The target is TBCC domain-containing protein 1 (tbccd1) from Danio rerio.

Target sequence: PPGSRLVLMSQVCKQTLAKDSEKLNDVNIKLHRCSEAFIYLLSPLWSVTLDKCRNSTLVLGPVRTSVHIQSCENVRVVCVAGRLTIGGSFNCTIHSLTPTRPLLLPGNASLTLGPFHTQYPTLEDHMASAGLAVVPNLWNQPLLFGV

Starting antibody Fv, with heavy (HC) and light (LC) chains each numbered sequentially: VH: QVQLVQSGAEVKKPGASVKVSCKASGYTFTRYAMNWMRQAPGQGLEWMGWINPILGITTYADKFQGRVTFTLDTSISTAYMELSRLRSDDTAVYYCARDYGFTWEFDYWGQGTLVTVSS VL: DVVMTQSPLSLPVTLGQPASISCRSSQSLVHSDGNTYLHWYLQKPGQSPQLLIYKVSNRDSGVPDRFSGSGSGTDFTLKISRVEAEDVGVYYCMQGTYYPYTFGQGTKLEIK

Computed backbone of the complex, before any changes:
């Protein structure tokens, strides 16, 4: 069933990891302690957590529920997501399309938010399957909690 | 038929810049990354970096960071490599090569562009 | 950086005889996705490099079956079962697992 599986990608370093397989459809992804990496997960996903990643670039297919970015440094994330939450992160750049206001938790510094700017051939089909095909983009309306 | 056709040879003085073009045909330009390599006379191959047209992201080998810029013009299916502050040891044949998916298999290469840096 | 070391650097071969080229990496080339991104290229005199073998043992389209690749981890081999005149050139191994991507020094194959 959708959202029932977790795929952990830990300590991907100095590599490009690219997956566009239907095997990743509707899975939860955790990226943990990745560094100096380029990671492309070009499938419709259920949720994504980035934890303790640094000096990396993440390009995600549409994420039905949420993208959580926590304790990251010098990371660029490109995503379409239902919700976006960022905490404890330094010098990160997030380009997003999200119909909810990005939630900024304590511990962030030097964050840059921008609009989603990426295209790949099956993107529109993936957005439809994630329920994000025709939604407003609130990338520039963040909410600050606990600051 | 996949083809990568590069611009012609260049002679430059130290301190100048050079911009090499790589025009692609025979495939969907935006589906493949473009890599750049160089080969000094009598030497082996050296990877300079890549640009992904579908994602707009560049990666430069550390040795070239700060001196090289990769760009694209997708309307004419052309990739560009610009190398600045040229030195005599930048004399080389510069190649563009297509990356087959995200597997770093350079399945088609341009014909090469000789850049000569001399005073 | 991953250092790729080829041997021999010069390989004179009699037509019709086998040839073997070794490539060793300074660290394992097994990617986090389980693949090994070790590739072989041939650069014929006056030409651009051309892909021969990708991911250790897979022949690129149009490459004769006299070419085969093998190996794992850090040790890899390219074999030519019977050398033909058109096989003359410089052979490079290359790793695409870790940035920066790196090539071996090249092995010049000549007909003696």
């Amino acid at each position: 069933p959708p959202g029932s599986r977790l795929v952990l990608m830990s300590q991907v370093c100095k590599q490009t990891l690219a997956k566009d397989s239907e095997k990743l459809n509707d899975v939860n992804i955790k990226l943990h302690r990745c560094s100096e990496a380029f990671i492309y997960l070009l499938s419709p996903l259920w949720s994504v957590t980035l934890d303790k990643c640094r000096n990396s670039t993440l390009v995600l297919g549409p994420v039905r529920t949420s993208v959580h970015i926590q304790s990251c440094e010098n990371v660029r994330v490109v995503c379409v997501a239902g919700r976006l939450t960022i905490g404890g992160s330094f010098n990160c750049t997030i380009h997003s399309l999200t119909p909810t206001r990005p939630l900024l938790l304590p511990g962030n510094a030097s964050l840059t938010l921008g609009p989603f700017h990426t295209q790949y051939p099956t993107l529109e089909d993936h957005m439809a399957s994630a329920g994000l095909a025709v939604v407003p983009n609130l990338w520039n309306q963040p909410l600050l909690f606990g600051v | 038929q996949v083809q990568l056709v590069q611009s012609g040879a260049e002679v430059k003085k130290p301190g100048a810049s050079v911009k090499v073009s790589c025009k692609a045909s025979g495939y969907t330009f935006t589906r493949y990354a473009m890599n750049w390599m160089r080969q000094a006379p009598g030497q082996g191959l050296e990877w300079m970096g890549w640009i992904n047209p579908i994602l707009g992201i560049t990666t430069y080998a550390d040795k070239f960071q700060g001196r090289v810029t990769f760009t694209l013009d997708t309307s004419i299916s052309t990739a560009y490599m610009e190398l600045s502050r040229l030195r005599s040891d930048d004399t080389a044949v510069y190649y563009c090569a297509r990356d087959y998916g995200f597997t770093w298999e350079f399945d088609y290469w341009g014909q090469g562009t000789l850049v000569t840096v001399s005073s | 950086d991953v250092v790729m070391t080829q041997s021999p650097l010069s390989l004179p071969v009699t037509l019709g005889q086998p040839a073997s080229i070794s490539c060793r990496s300074s660290q394992s080339l097994v990617h986090s996705d389980g693949n090994t991104y070790l590739h072989w290229y041939l650069q014929k005199p006056g030409q651009s490099p051309q892909l021969l073998i990708y991911k250790v043992s897979n022949r690129d389209s149009g490459v004769p079956d006299r070419f085969s690749g093998s190996g794992s981890g850090t040790d890899f081999t390219l074999k030519i079962s019977r050398v033909e005149a058109e096989d003359v050139g410089v052979y490079y191994c290359m790793q695409g697992t870790y940035y920066p991507y790196t090539f071996g020094q090249g092995t010049k194959l000549e007909i003696k």

Every structure and every verdict on binding here comes from a prediction, not a measurement.

## Mutant 1: HC N52S+L55F

HC Asn52 grazes target Tyr40, and HC Leu55 just reaches target Thr118. What happens when the first shrinks and the second becomes aromatic?

Result: The predicted effect is neutral, so the starting design remains the template. Phe55 rests against target Val59 and Thr118, while Ser52 makes no lasting contact.

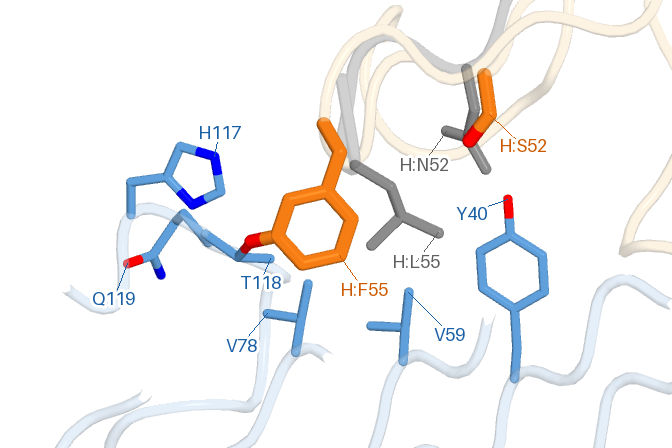
HC N52S+L55F near target Tyr40, Val59 and Thr118, with old side chains gray, new ones orange and target residues blue. Each close-up shows one of several predicted models, with close polar atoms joined by dashes; the description keeps to bonds found in a majority of the models.

## Mutant 2: HC W50F, LC H31L+Y98Q

HC Trp50 lies against target Tyr40, and LC Tyr98 against target Lys14 and Gln15. LC His31 touches target Gln15 and Leu17 and hydrogen-bonds to the Thr16 backbone. How does replacing all three play out?

Result: The predicted effect is strongly negative, and the antibody cannot be placed reliably. Leucine cannot make histidine's hydrogen bond, which may contribute, but none of the substitutions is isolated.

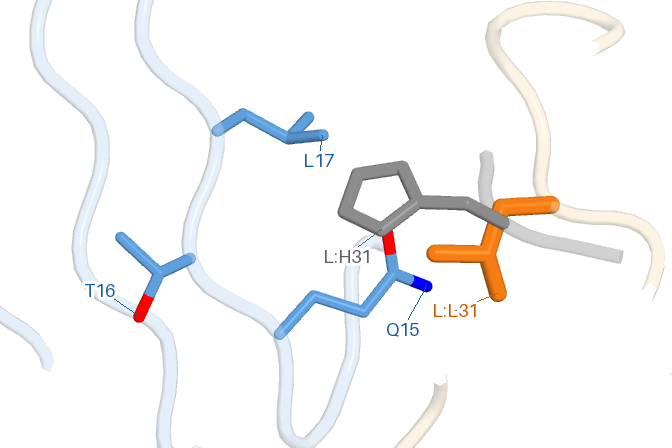
LC H31L beside target Gln15, Thr16 and Leu17.

## Mutant 3: HC I57E+T58A

HC Ile57 leans on target Phe38, which HC Thr58 only brushes. What do glutamate and alanine do here?

Result: The template stays, as the predicted effect is neutral. Glu57 forms a salt bridge with target Arg76, and LC Asp33 gains one with target Lys19. These may merely offset the lost packing against Phe38.

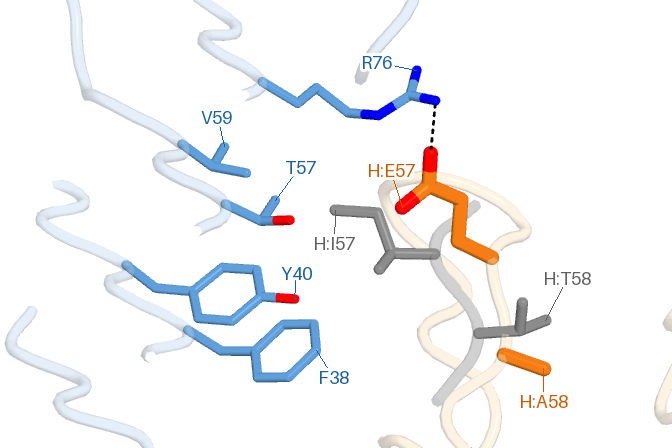
HC I57E+T58A with target Phe38, Tyr40 and Arg76.

## Mutant 4: HC N52S+L55F+T59K, LC N35K

HC Thr59 sits against target Phe38, and LC Asn35 has no stable partner. What if both become lysine alongside the pair from mutant 1?

Result: A large positive predicted effect makes this the new template. Phe55 now covers target Val59, Val78, Phe116 and Thr118, a mostly hydrophobic patch that suits its ring. Lys59 still meets Phe38, Lys35 has no regular contact, and the LC Thr97 backbone gains a hydrogen bond to target Gln15. Only the lysines distinguish this from mutant 1, so one or both appear to matter, perhaps by shifting how the loops sit.

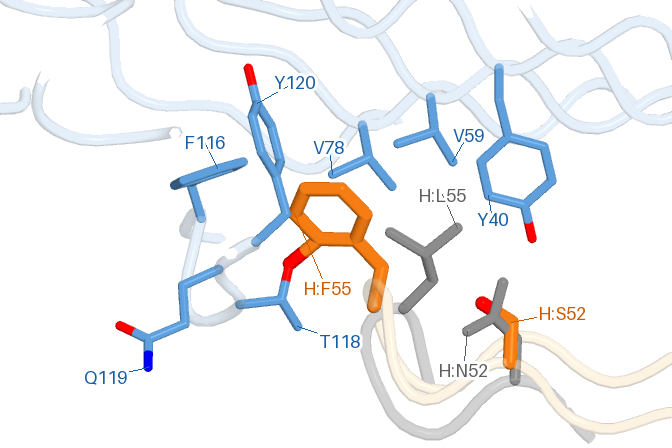
HC N52S+L55F among target Tyr40, Val59, Val78, Phe116 and Thr118.

## Mutant 5: HC K59I+F102Y, LC H31L+Y99Q

HC Lys59 contacts target Phe38, and HC Phe102 target Ala18 and Tyr40. LC His31 and Tyr99 hold target Lys14 through Leu17 with packing and hydrogen bonds. What follows when all four change?

Result: The predicted effect is sharply negative, leaving no trustworthy model of the complex. Mutant 2 also carries H31L and fares similarly, which suggests a role for His31 without proving it.

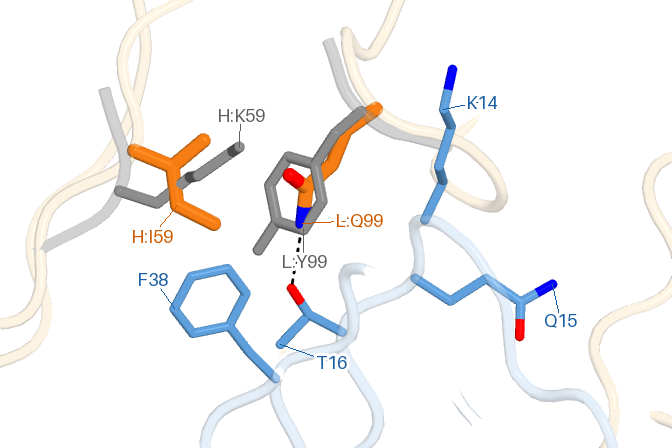
LC Y99Q and HC K59I with target Lys14, Gln15, Thr16 and Phe38.

## Mutant 6: HC K59T+G101R, LC K35N

Of these positions, only HC Lys59 consistently touches the target, at Phe38. What comes of reverting both lysines and replacing HC Gly101 with arginine?

Result: This mutant has a large negative predicted effect. Arg101 makes a salt bridge with target Asp20 and Thr59 keeps the Phe38 contact, but LC Thr97 loses its hydrogen bond. That fits a contribution from the lysines, although replacing a flexible glycine could also hurt.

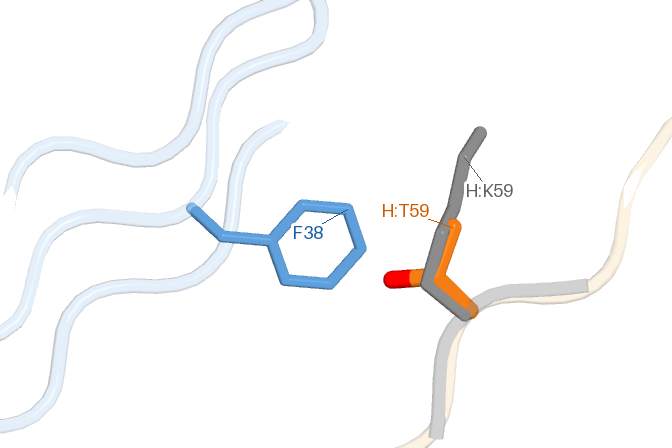
HC K59T beside target Phe38.

## Mutant 7: HC I57T+T58E+F102Y+T103K

HC Ile57 contacts target Phe38, Tyr40 and Thr57, while HC Thr58 skims Phe38. HC Phe102 meets target Ala18 and Tyr40, and HC Thr103 has no fixed partner. How do more polar residues fare?

Result: The predicted effect is slightly positive, and all four are carried forward. HC Thr57 hydrogen-bonds to target Tyr40, Glu58 grazes target Phe38 and Arg76, Tyr102 keeps only Ala18, and Lys103 stays unengaged. The hydrogen bond is one plausible source of the gain.

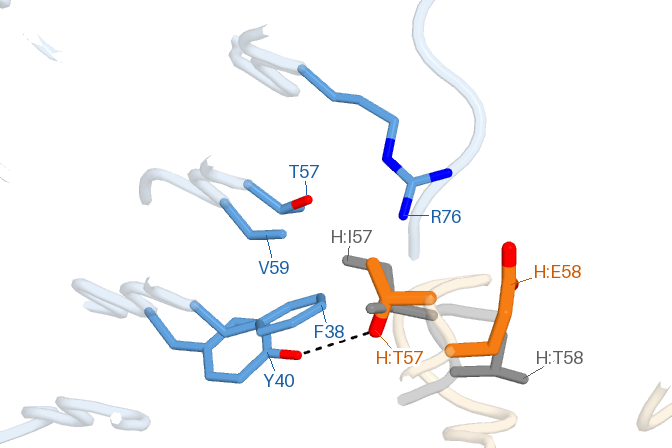
HC I57T+T58E near target Phe38, Tyr40 and Arg76.

## Mutant 8: HC Y100W

HC Tyr100 makes no sustained contact with the target. Does a larger ring change anything?

Result: Its predicted effect is neutral, and the template stands. Trp100 finds no partner either, which probably explains why little changes despite some shifted contacts elsewhere.

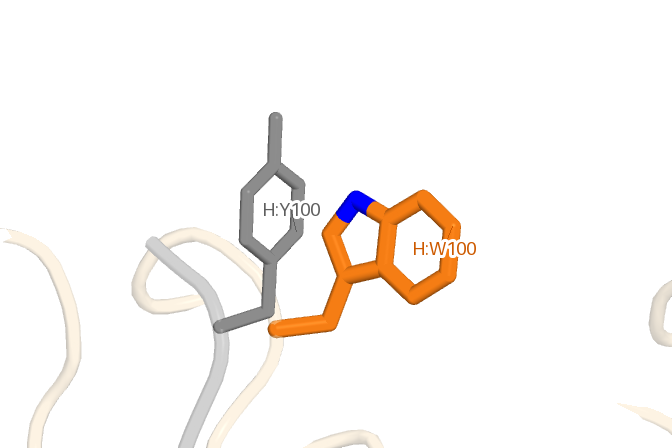
HC Y100W, with no target residue close enough to draw.

## Mutant 9: HC Y102F, LC D33E

HC Tyr102 rests on target Ala18, and LC Asp33 brushes target Leu17. What if the ring loses its hydroxyl and the acid grows longer?

Result: The pair has a slightly negative predicted effect. Phe102 regains target Tyr40 and Glu33 settles against Leu17, but the lost hydrogen bond from LC Thr97 to target Gln15 may outweigh both.

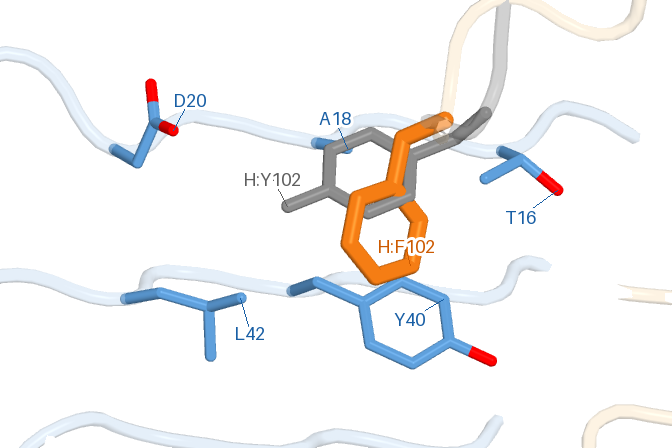
HC Y102F with target Thr16, Ala18 and Tyr40.

## Mutant 10: HC G56D+Y102F, LC G34D

HC Gly56 just reaches target Arg76, and LC Gly34 lacks a stable contact. How does Y102F, beside target Ala18, behave when these glycines become aspartates?

Result: The predicted effect is positive, giving a new template. Phe102 spans target Thr16, Ala18 and Tyr40. Asp56 only grazes Arg76 and Asp34 has no partner, so direct contacts say little about their role. Longer-range charge attraction or altered loop shape may help.

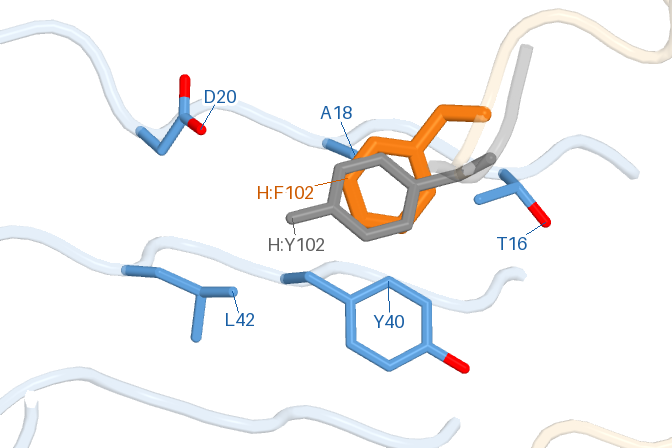
HC Y102F among target Thr16, Ala18, Asp20 and Tyr40.

## Mutant 11: HC I54Y+D56G, LC D34G

HC Ile54 lightly touches target Gln119 and Tyr120. What does tyrosine do there when both new aspartates, which have little or no contact, revert to glycine?

Result: Here the predicted effect is negative. Tyr54 lies against target Tyr120 and Pro121, but HC Phe55 loses Tyr120 and HC Phe102 loses target Ala18. Competition between neighboring rings or removal of the aspartates could be responsible.

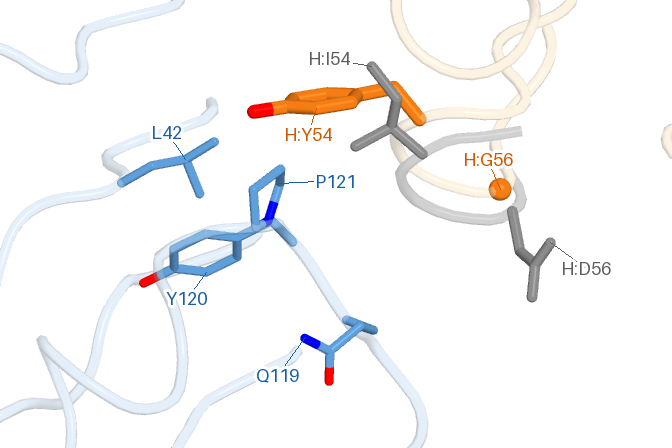
HC I54Y+D56G near target Gln119, Tyr120 and Pro121.

## Mutant 12: HC D56G, LC D34G+Y37W

LC Tyr37 has no regular partner on the target. What if tryptophan replaces it alongside the same two reversions?

Result: The predicted effect is again negative. Trp37 stays unengaged and Gly56 still skims target Arg76. The contacts do not explain the decline, but the shared reversions are a likely cause.

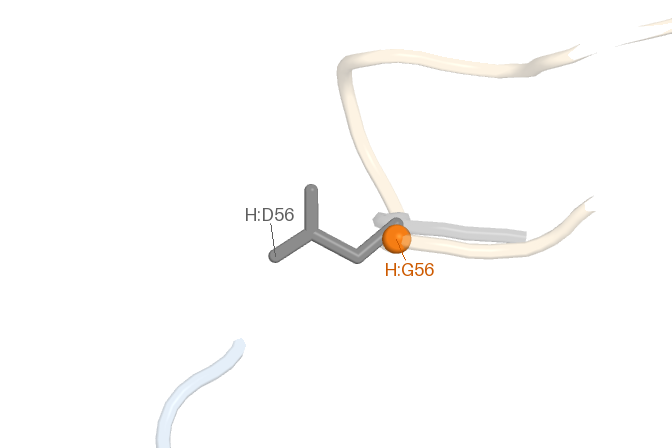
HC D56G, with no target residue within drawing range.

## Mutant 13: HC R31Y+D56G, LC D34G

HC Arg31 makes glancing contact with target Pro121. How does tyrosine fare there, again with both glycines restored?

Result: The predicted effect is probably negative. Tyr31 rests on Pro121 and HC Ile54 gains a backbone hydrogen bond to target Gln119, while HC Phe55, HC Phe102 and LC Thr97 each lose a contact. The pattern again suggests that at least one aspartate helps.

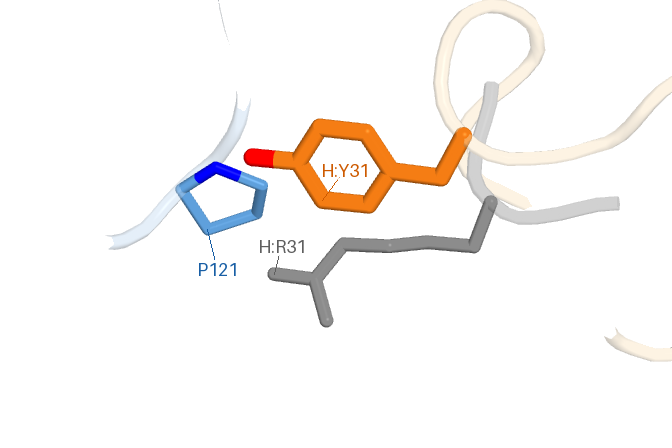
HC R31Y beside target Pro121.

## Mutant 14: HC T30S+A33V

Neither HC Thr30 nor HC Ala33 consistently reaches the target. Do conservative substitutions here matter?

Result: With a neutral predicted effect, the template is unchanged. Ser30 and Val33 make no lasting contact either, which likely explains the tolerance.

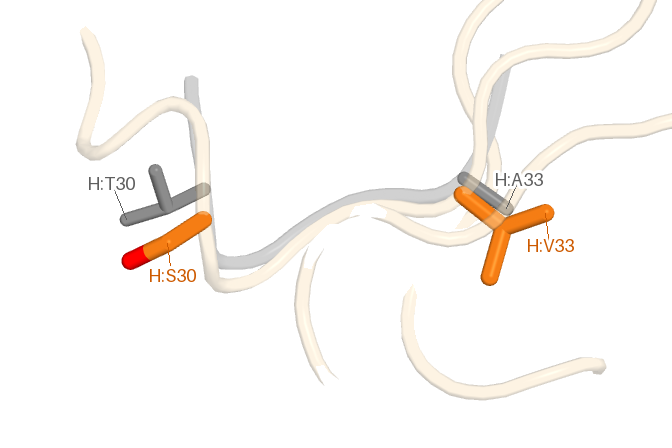
HC T30S+A33V, with no target residue near enough to show.

## Mutant 15: LC Y99H

LC Tyr99 lies against target Lys14, Gln15 and Phe38, hydrogen-bonding to Thr16 and, backbone to backbone, to Lys14. What does histidine do in its place?

Result: The substitution probably has a negative predicted effect and is not kept. His99 preserves those contacts, but HC Phe55 loses target Val59 and Tyr120, and LC Thr97 loses its hydrogen bond. The smaller ring may shift how the antibody sits.

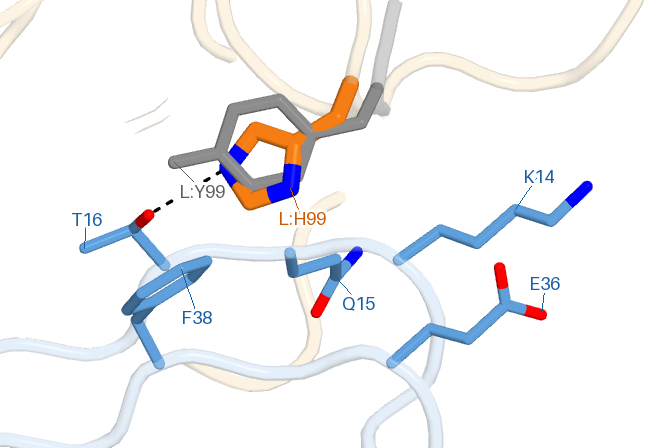
LC Y99H with target Lys14, Gln15, Thr16 and Phe38.

## What this target wants

The best design is mutant 10, carrying HC N52S+L55F+G56D+I57T+T58E+T59K+T103K and LC G34D+N35K. Their predicted effect relative to the start is strongly positive, with moderate confidence in the modelled interface.

Final sequence: VH: QVQLVQSGAEVKKPGASVKVSCKASGYTFTRYAMNWMRQAPGQGLEWMGWISPIFDTEKYADKFQGRVTFTLDTSISTAYMELSRLRSDDTAVYYCARDYGFKWEFDYWGQGTLVTVSS VL: DVVMTQSPLSLPVTLGQPASISCRSSQSLVHSDDKTYLHWYLQKPGQSPQLLIYKVSNRDSGVPDRFSGSGSGTDFTLKISRVEAEDVGVYYCMQGTYYPYTFGQGTKLEIK

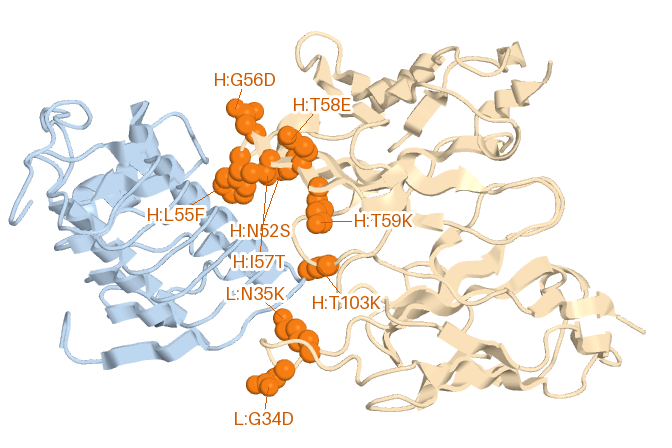
The final complex, with the target pale blue, the antibody pale orange and side chains that differ from the start as orange spheres.

The predictions favor rings and hydrogen bonds along target Lys14 through Leu17, supplied by LC His31, Ser32, Tyr98, Tyr99 and the Thr97 backbone, with HC Trp104 against target Thr16. On the neighboring, more hydrophobic surface they favor aromatic side chains: HC Trp50 on target Phe38, HC Phe102 over target Ala18 and Tyr40, and HC Phe55 among target Tyr40, Leu42, Val59 and Tyr120. HC Thr57 offers Tyr40 a small hydrogen-bonding partner.

They also favor lysines at HC 59 and LC 35 and aspartates at HC 56 and LC 34, although neither pair is ever separated and only Lys59 makes substantial contact. They argue against reverting those pairs or replacing several interface rings at once, especially in combinations that include LC His31. An extra salt bridge or packing contact does not by itself ensure better predicted binding.